Scientist: The target is a bacterial DNA-binding transcriptional regulator of the MarR family: MTQKIGLEHLLCFEVYAASHAFNKLYKPLLEPLGLTYPQYLVMVALWGRDGQSVSEIGAALELESSTLTPLIKRMEQAGLVQRQRDAEDERRVRVSLTDRGRALEAQAAHVPVCAGQATGLEFEQIEALRQQIADLRKALLARGDSAC

The starting design is an 87-residue minibinder: SSSEAVELVKAYIEKARKALEEKGNEEKAKYYIMLAANEVKKYPKEEREKAIKLIEEKIEEFKKSEDEEVRELFVSNLNKALALLKQ

The two are predicted to dock like this:
């Protein structure tokens, strides 16, 4: 009669637990590089396209500038990136890689492959799962005024 | 030779080549190249050095490719694989 609701039946809990599992997986991979997980994501964004503004990085990572600014400041203090005012808009801060930050890409190249191997999935299965999770995220964000 | 590490690298490079040349899938090609390096790390030193030599030979072969996309992707990512194996 009464439906039992256990944690293993909640989609939201599974996503929450999977996120924590990824953090546990990434921590030992990133520690030798001197990176936290959010810093790693910033580096990935910059390795893909250097010289982004803080707002562009925030949009890519779905993080607020208030969260990113102190994180990027610590990365600058560590010698990985540098900040400078945008030549065309002094209110914007551009973030670019230092030589050390650029060199770190090669040292981190194994990280995504190690994470992929830990899933136990083949490449196509990983990509399909990633796409399903991305579609879920987009659907949840599009329902900002959810009916319930 | 009949090295396990060498045969593993050959197989992954061929999967990467097919992914890029037949399907245009750069991300899959990069994934297989780095997967080869990660797997080779698990082998004894003698096997790893044979695989390193094969990778070096493959880099020189891909440098001669007339297809710029193939050349750039493979040379860049095989060098990253070497860096990982020589750490």
């Amino acid at each position: 009669m009464t439906q039992k609701i256990g944690l293993e039946h909640l989609l939201c809990f599974e996503v929450y637990a999977a996120s924590h599992a990824f953090n546990k997986l990434y921590k030992p991979l990133l520690e030798p590089l001197g990176l936290t997980y959010p810093q790693y994501l910033v580096m990935v964004a910059l390795w893909g396209r250097d010289g982004q503004s803080v707002s562009e990085i925030g949009a890519a990572l779905e993080l607020e500038s208030s969260t990113l600014t102190p994180l990027i400041k610590r990365m600058e203090q560590a010698g990985l990136v540098q900040r400078q005012r945008d030549a065309e808009d002094e209110r914007r801060v551009r973030v670019s890689l230092t030589d050390r930050g650029r060199a770190l890409e090669a040292q981190a190249a194994h990280v995504p492959v190690c994470a992929g191997q830990a899933t136990g999935l083949e490449f196509e299965q990983i990509e399909a799962l990633r796409q399903q999770i991305a579609d879920l995220r987009k659907a949840l964000l599009a329902r900002g005024d959810s009916a319930c | 030779s009949s090295s396990e590490a060498v045969e593993l690298v050959k197989a992954y490079i061929e999967k990467a080549r097919k992914a890029l040349e037949e399907k245009g899938n750069e991300e899959k090609a990069k994934y297989y190249i780095m997967l080869a390096a990660n797997e080779v790390k698990k082998y004894p030193k003698e096997e790893r050095e044979k695989a390193i030599k094969l990778i070096e030979e493959k880099i020189e072969e891909f440098k001669k490719s007339e297809d710029e996309e193939v050349r750039e992707l493979f040379v860049s990512n095989l060098n990253k694989a070497l860096a990982l194996l020589k750490q």

Where do they meet?

Colleague: On a mostly helical stretch of the target. Binder helix 2 lies against target A109, V113, Q117, F123 and E124, while helix 4 reaches target E105 and H110. Residues numbered above 100 are always the target's, and the others we discuss are the binder's. Nothing here is measured; the structures and the effects on binding are all computed.

Scientist: In helix 2, Y31 rests against target V113 and F123. Can you help me understand how Y31M affects recognition of the target?

Colleague: Recognition is predicted to suffer, so tyrosine stays. The variant has no reliable placement on the target. A flexible methionine may be a poor substitute for a broad ring against those hydrophobic residues.

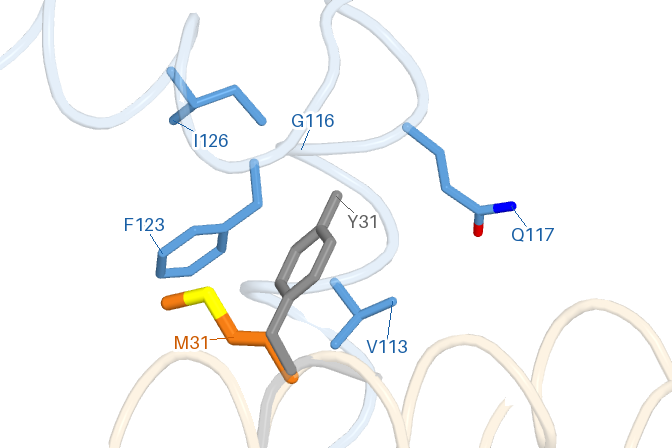
Y31M laid onto the earlier pose, with the old side chain gray, the new one orange, and target residues including V113, Q117 and F123 blue. Here and below, any dashes link polar atoms that lie close in one sampled model; the discussion ignores those that don't recur across predictions.

Scientist: K28, also in helix 2, lies against target F123 and forms a salt bridge with E124. What does K28H do to affinity?

Colleague: It reduces predicted affinity, and lysine is kept. The binding arrangement becomes uncertain. Histidine is shorter and mostly neutral, so it probably pairs less well with the glutamate.

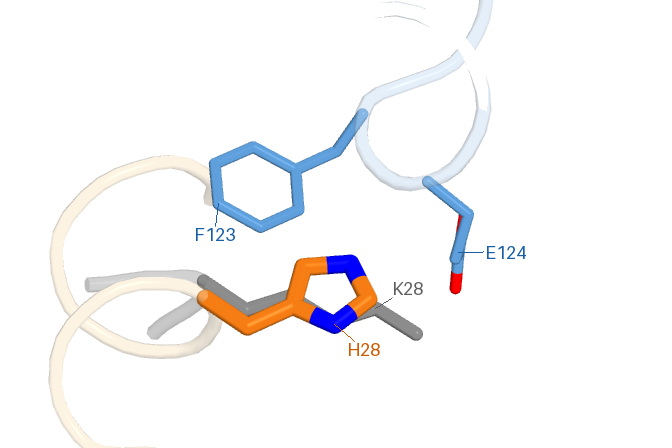
K28H beside target F123 and E124.

Scientist: Further along helix 2, N38 hydrogen-bonds to target Q117. Does N38A outperform the running best?

Colleague: No, they are predicted to perform alike, so the starting design stands. Alanine only grazes target C114 and Q117. Giving up the hydrogen bond at no apparent cost suggests that it contributes little.

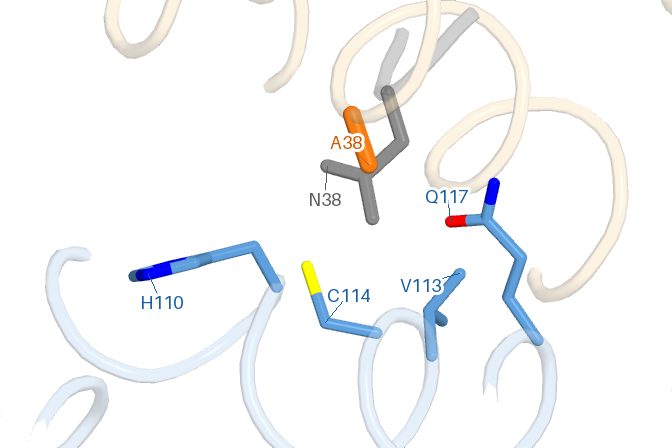
N38A with target H110, V113, C114 and Q117.

Scientist: How does recognition respond if that same partner of Q117 becomes valine, N38V?

Colleague: Predicted recognition improves, making this the running best. V38 sits against target C114, while binder K28 adds packing with E124 and M34 with H110. Valine's branched, nonpolar side chain probably fills space that alanine leaves open, on a surface less suited to asparagine.

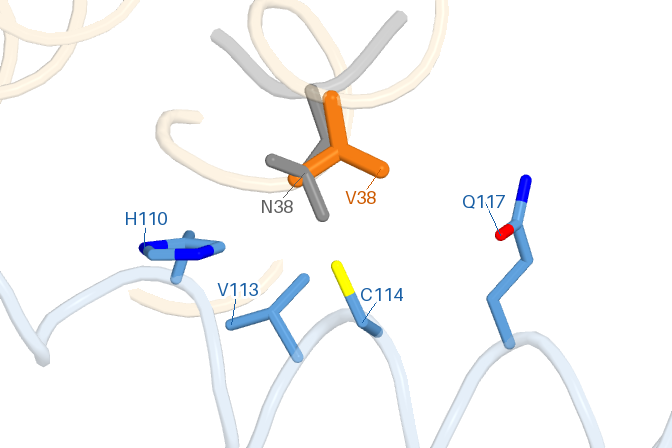
N38V with target H110, V113, C114 and Q117.

Scientist: This round combines K28R and Y31A. K28 touches target F123 and pairs with E124; Y31 contacts V113 and F123 and hydrogen-bonds to the Q117 backbone. What happens to affinity?

Colleague: It falls sharply in the prediction, and neither replacement is kept. No dependable pose emerges. Removing the ring could strip away much of the packing, but this round cannot separate the two changes.

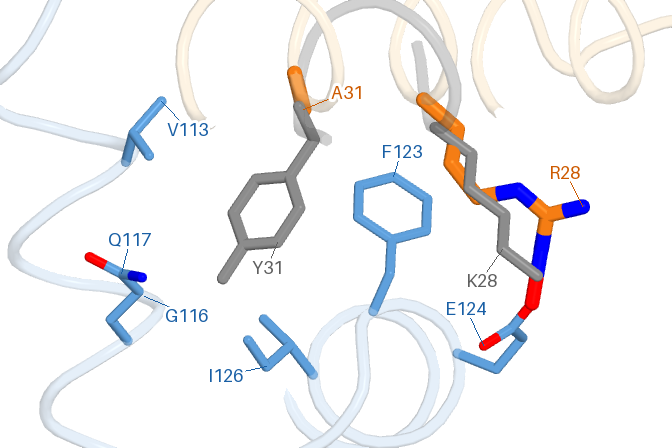
K28R and Y31A with target residues including V113, Q117, F123 and E124.

Scientist: E69, in helix 4, has no lasting contact with the target. Does E69K beat the running best?

Colleague: No, their modelled binding is about equal, and glutamate remains. Lysine makes no steady contact either, so the charge reversal is probably too remote to matter.

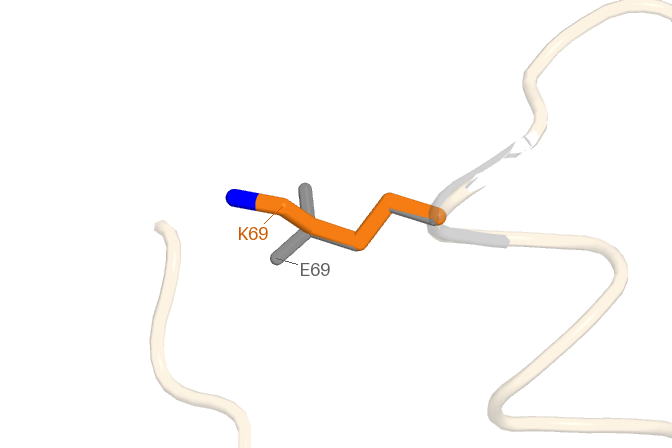
E69K, with no target residue near enough to draw.

Scientist: L84, in helix 4, leans on target H110. What is the effect of L84H on recognition?

Colleague: It is expected to improve, so H84 joins V38 in the running best. Histidine still meets H110, and binder V38 gains contact with V113. The two histidine rings may fit together well, though the benefit could also come from helix 2 settling differently.

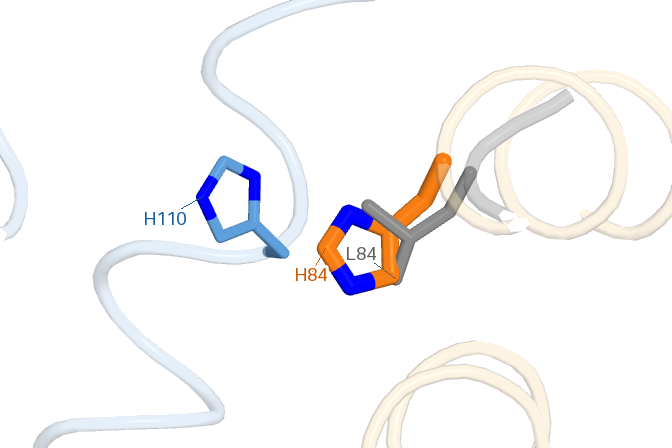
L84H beside target H110.

Scientist: Back at K28, which packs against target F123 and E124 and forms the salt bridge, what does K28L do to affinity?

Colleague: It greatly reduces predicted affinity, so lysine stays. The variant cannot be placed with confidence. Leucine offers hydrocarbon for F123 but no charge for E124, which suggests that hydrophobic contact alone is insufficient here.

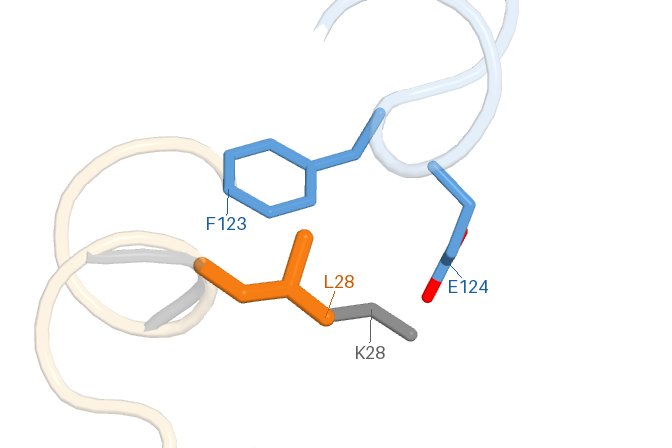
K28L laid onto the earlier pose, beside target F123 and E124.

Scientist: K28N puts a polar amide in place of that lysine against F123 and E124. Does it outperform the running best?

Colleague: No, it is predicted to underperform and is set aside. N28 touches F123 and hydrogen-bonds to E124. Binder K15 gains a salt bridge to target E122, and binder Y32 contacts F123 and bonds to its backbone. Apparently these additions do not make up for losing lysine's reach and charge.

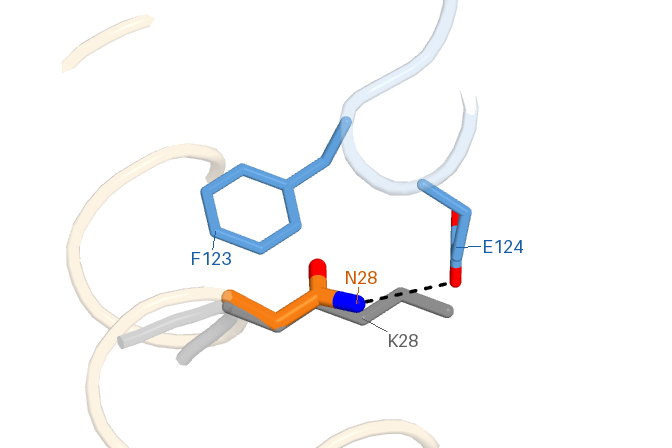
K28N beside target F123 and E124.

Scientist: And K28R alone, preserving the positive charge that lysine brings to F123 and E124? How does recognition fare?

Colleague: It suffers in the prediction, so K28 remains. Arginine keeps both the packing and the salt bridge, but binder K42 loses a hydrogen bond to target Q117. The local contacts do not explain the decline; perhaps the larger charged group shifts the helix.

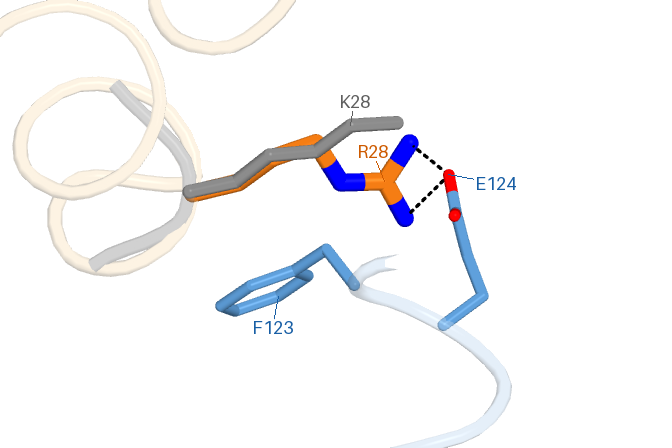
K28R beside target F123 and E124.

Scientist: M34, in helix 2, touches target A109, H110 and V113, while A83, in helix 4, has no steady contact. What do M34I and A83I together do to affinity?

Colleague: They raise predicted affinity, and both enter the running best. I34 keeps methionine's partners, I83 reaches target A106 and Q107, and binder K80 gains contact with A106. A wider footprint for helix 4 may help, as may a less flexible side chain at 34, but neither replacement can take the credit alone.

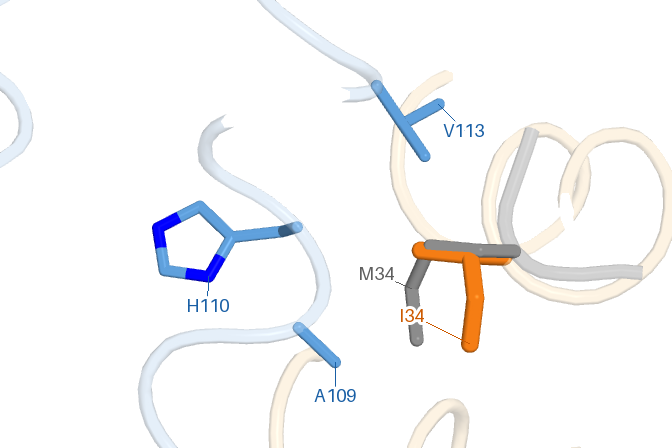
M34I with target A109, H110 and V113.

Scientist: H84 lies against target H110. Does H84D bind better than the running best?

Colleague: No, its computed binding is weaker, and histidine is retained. Aspartate still touches H110. Target Q117 gains a hydrogen bond from binder Y31 and loses one from E39. A small, charged carboxylate probably offers H110 a poorer packing surface than a ring does.

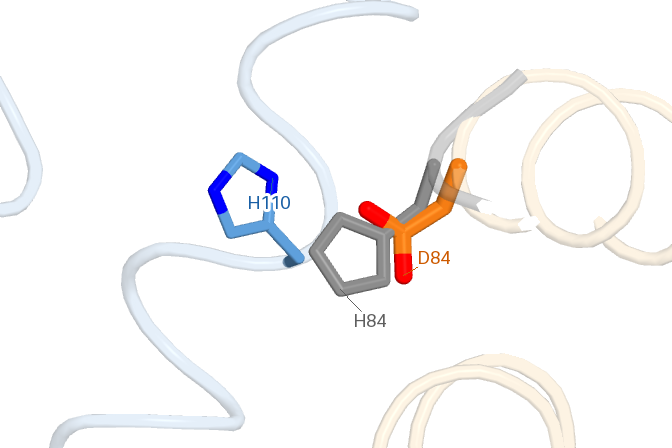
H84D beside target H110.

Scientist: V38 nestles against target V113 and C114. How does V38K affect recognition?

Colleague: Predicted recognition suffers badly, so valine stays. There is no trustworthy pose to inspect, but a long, charged side chain is probably hard to accommodate against this largely nonpolar patch.

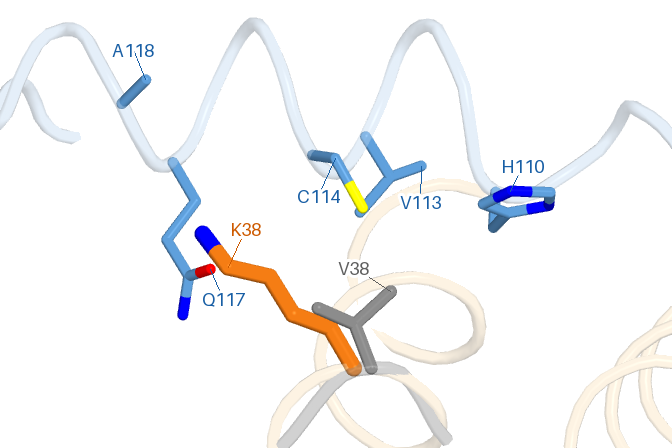
V38K laid onto the earlier pose, with target residues including H110, V113 and C114.

Scientist: Y12 is in helix 1 and makes no persistent target contact. What does Y12N do to affinity?

Colleague: It raises modelled affinity, and N12 is carried forward. Asparagine has no steady target contact either. Elsewhere, binder Y32 gains packing with F123 and V38 with H110, while E39 loses its hydrogen bond to Q117. The effect may be an indirect adjustment of helix 2, but the contacts do not show how it arises.

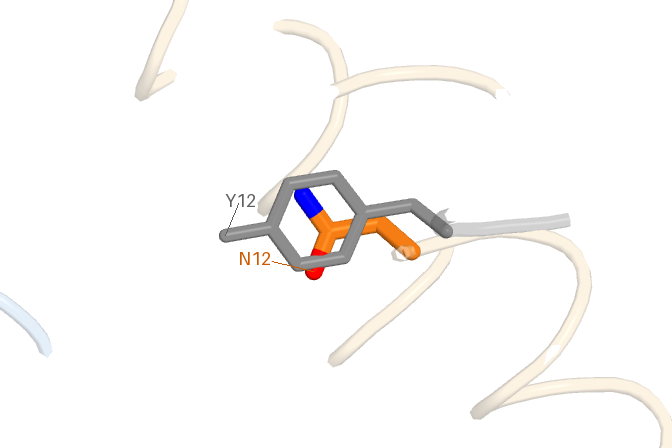
Y12N, with no target residue close enough to show.

Scientist: V38 now contacts target H110, V113 and C114, and Q87, in the binder's terminal loop, hydrogen-bonds to the Q107 backbone. Does V38S with Q87Y outperform the running best?

Colleague: No, it is predicted to do far worse, and both are dropped. Serine only brushes H110, V113, C114 and Q117, and Y87 finds no stable partner. Binder Y31 also loses its bond to the Q117 backbone, and I83 its contact with A106. Both helices seem to loosen, though the share due to each replacement is unknown.

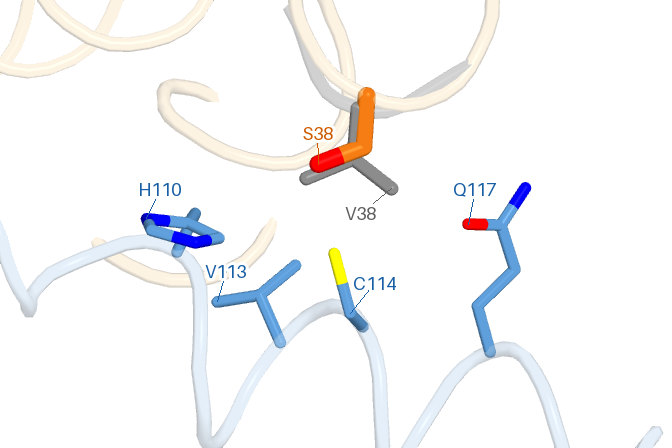
V38S with target H110, V113, C114 and Q117.

Scientist: What happens to recognition when V38E alone replaces the valine against H110, V113 and C114?

Colleague: The prediction shows a large loss, so valine is kept. Glutamate touches H110 and C114 but not V113. Although binder Y31 gains a hydrogen bond to Q117, I83 loses A106 and Q107, and Q87 loses its bond to the Q107 backbone. Accommodating a charge here may pull helix 4 out of position.

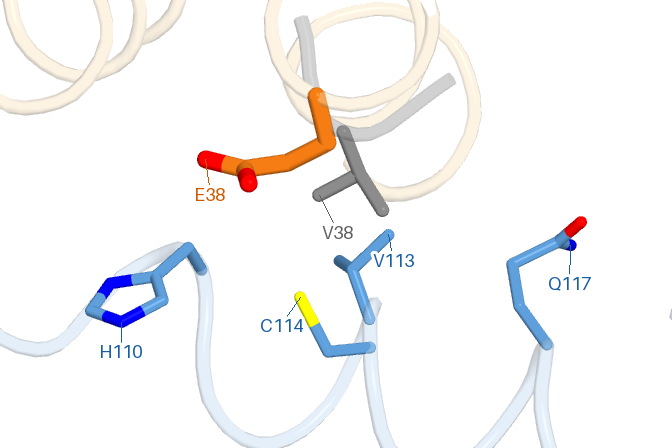
V38E with target H110, V113, C114 and Q117.

Scientist: V38I keeps a branched hydrocarbon where valine meets those same residues. What does it do to affinity?

Colleague: It reduces expected affinity, though less than the charged replacements do, and is not adopted. Isoleucine retains H110, V113 and C114, but binder Y31 loses its bond to the Q117 backbone and Y32 its packing with F123. Even one extra carbon may prop helix 2 away from the target.

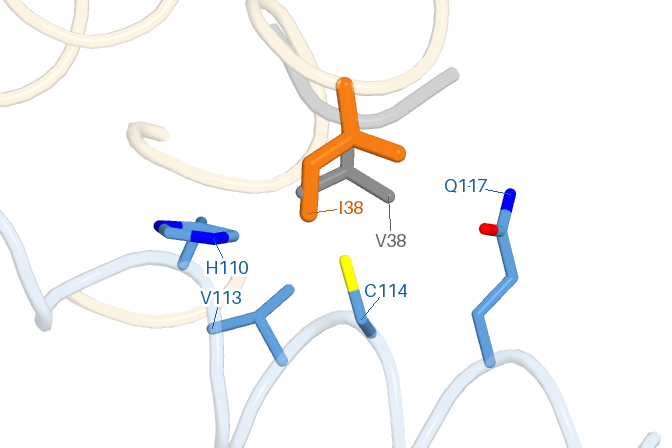
V38I with target H110, V113, C114 and Q117.

Scientist: Which design comes out best overall?

Colleague: The one carrying Y12N, M34I, N38V, A83I and L84H. It is predicted to bind far better than the start, with a confidently modelled interface. Its sequence is: SSSEAVELVKANIEKARKALEEKGNEEKAKYYIILAAVEVKKYPKEEREKAIKLIEEKIEEFKKSEDEEVRELFVSNLNKALIHLKQ

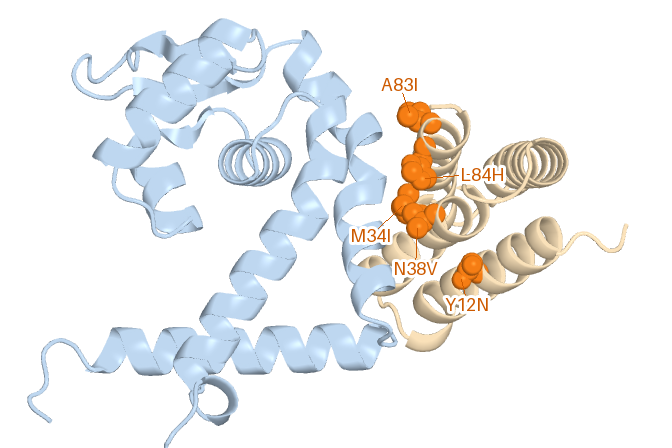
The final complex, with the target pale blue, the binder pale orange, and side chains that differ from the start as orange spheres.

Scientist: So what does this target want from a binder?

Colleague: The predictions favor a closely fitted nonpolar face on helix 2, with I34, L35 and V38 gathered around target V113, although L35 is never varied. Position 38 does best with compact valine. Alanine seems too small, isoleucine too large and asparagine too polar.

Beside that patch, they favor tyrosine at 31, covering V113 and F123 and bonding to the Q117 backbone, and lysine at 28, lying along F123 and pairing with E124. Binder Y32 adds contact with F123 and a hydrogen bond to E122.

On helix 4, histidine at 84 suits target H110. I83, favored together with I34, extends the interface over A106 and Q107, flanked by K80 and terminal Q87. Away from the interface, asparagine is preferred to tyrosine at 12, for unclear reasons.

The changes to avoid are either charge at 38, aspartate at 84, removing the ring at 31, and exchanging K28, especially for leucine but even for arginine.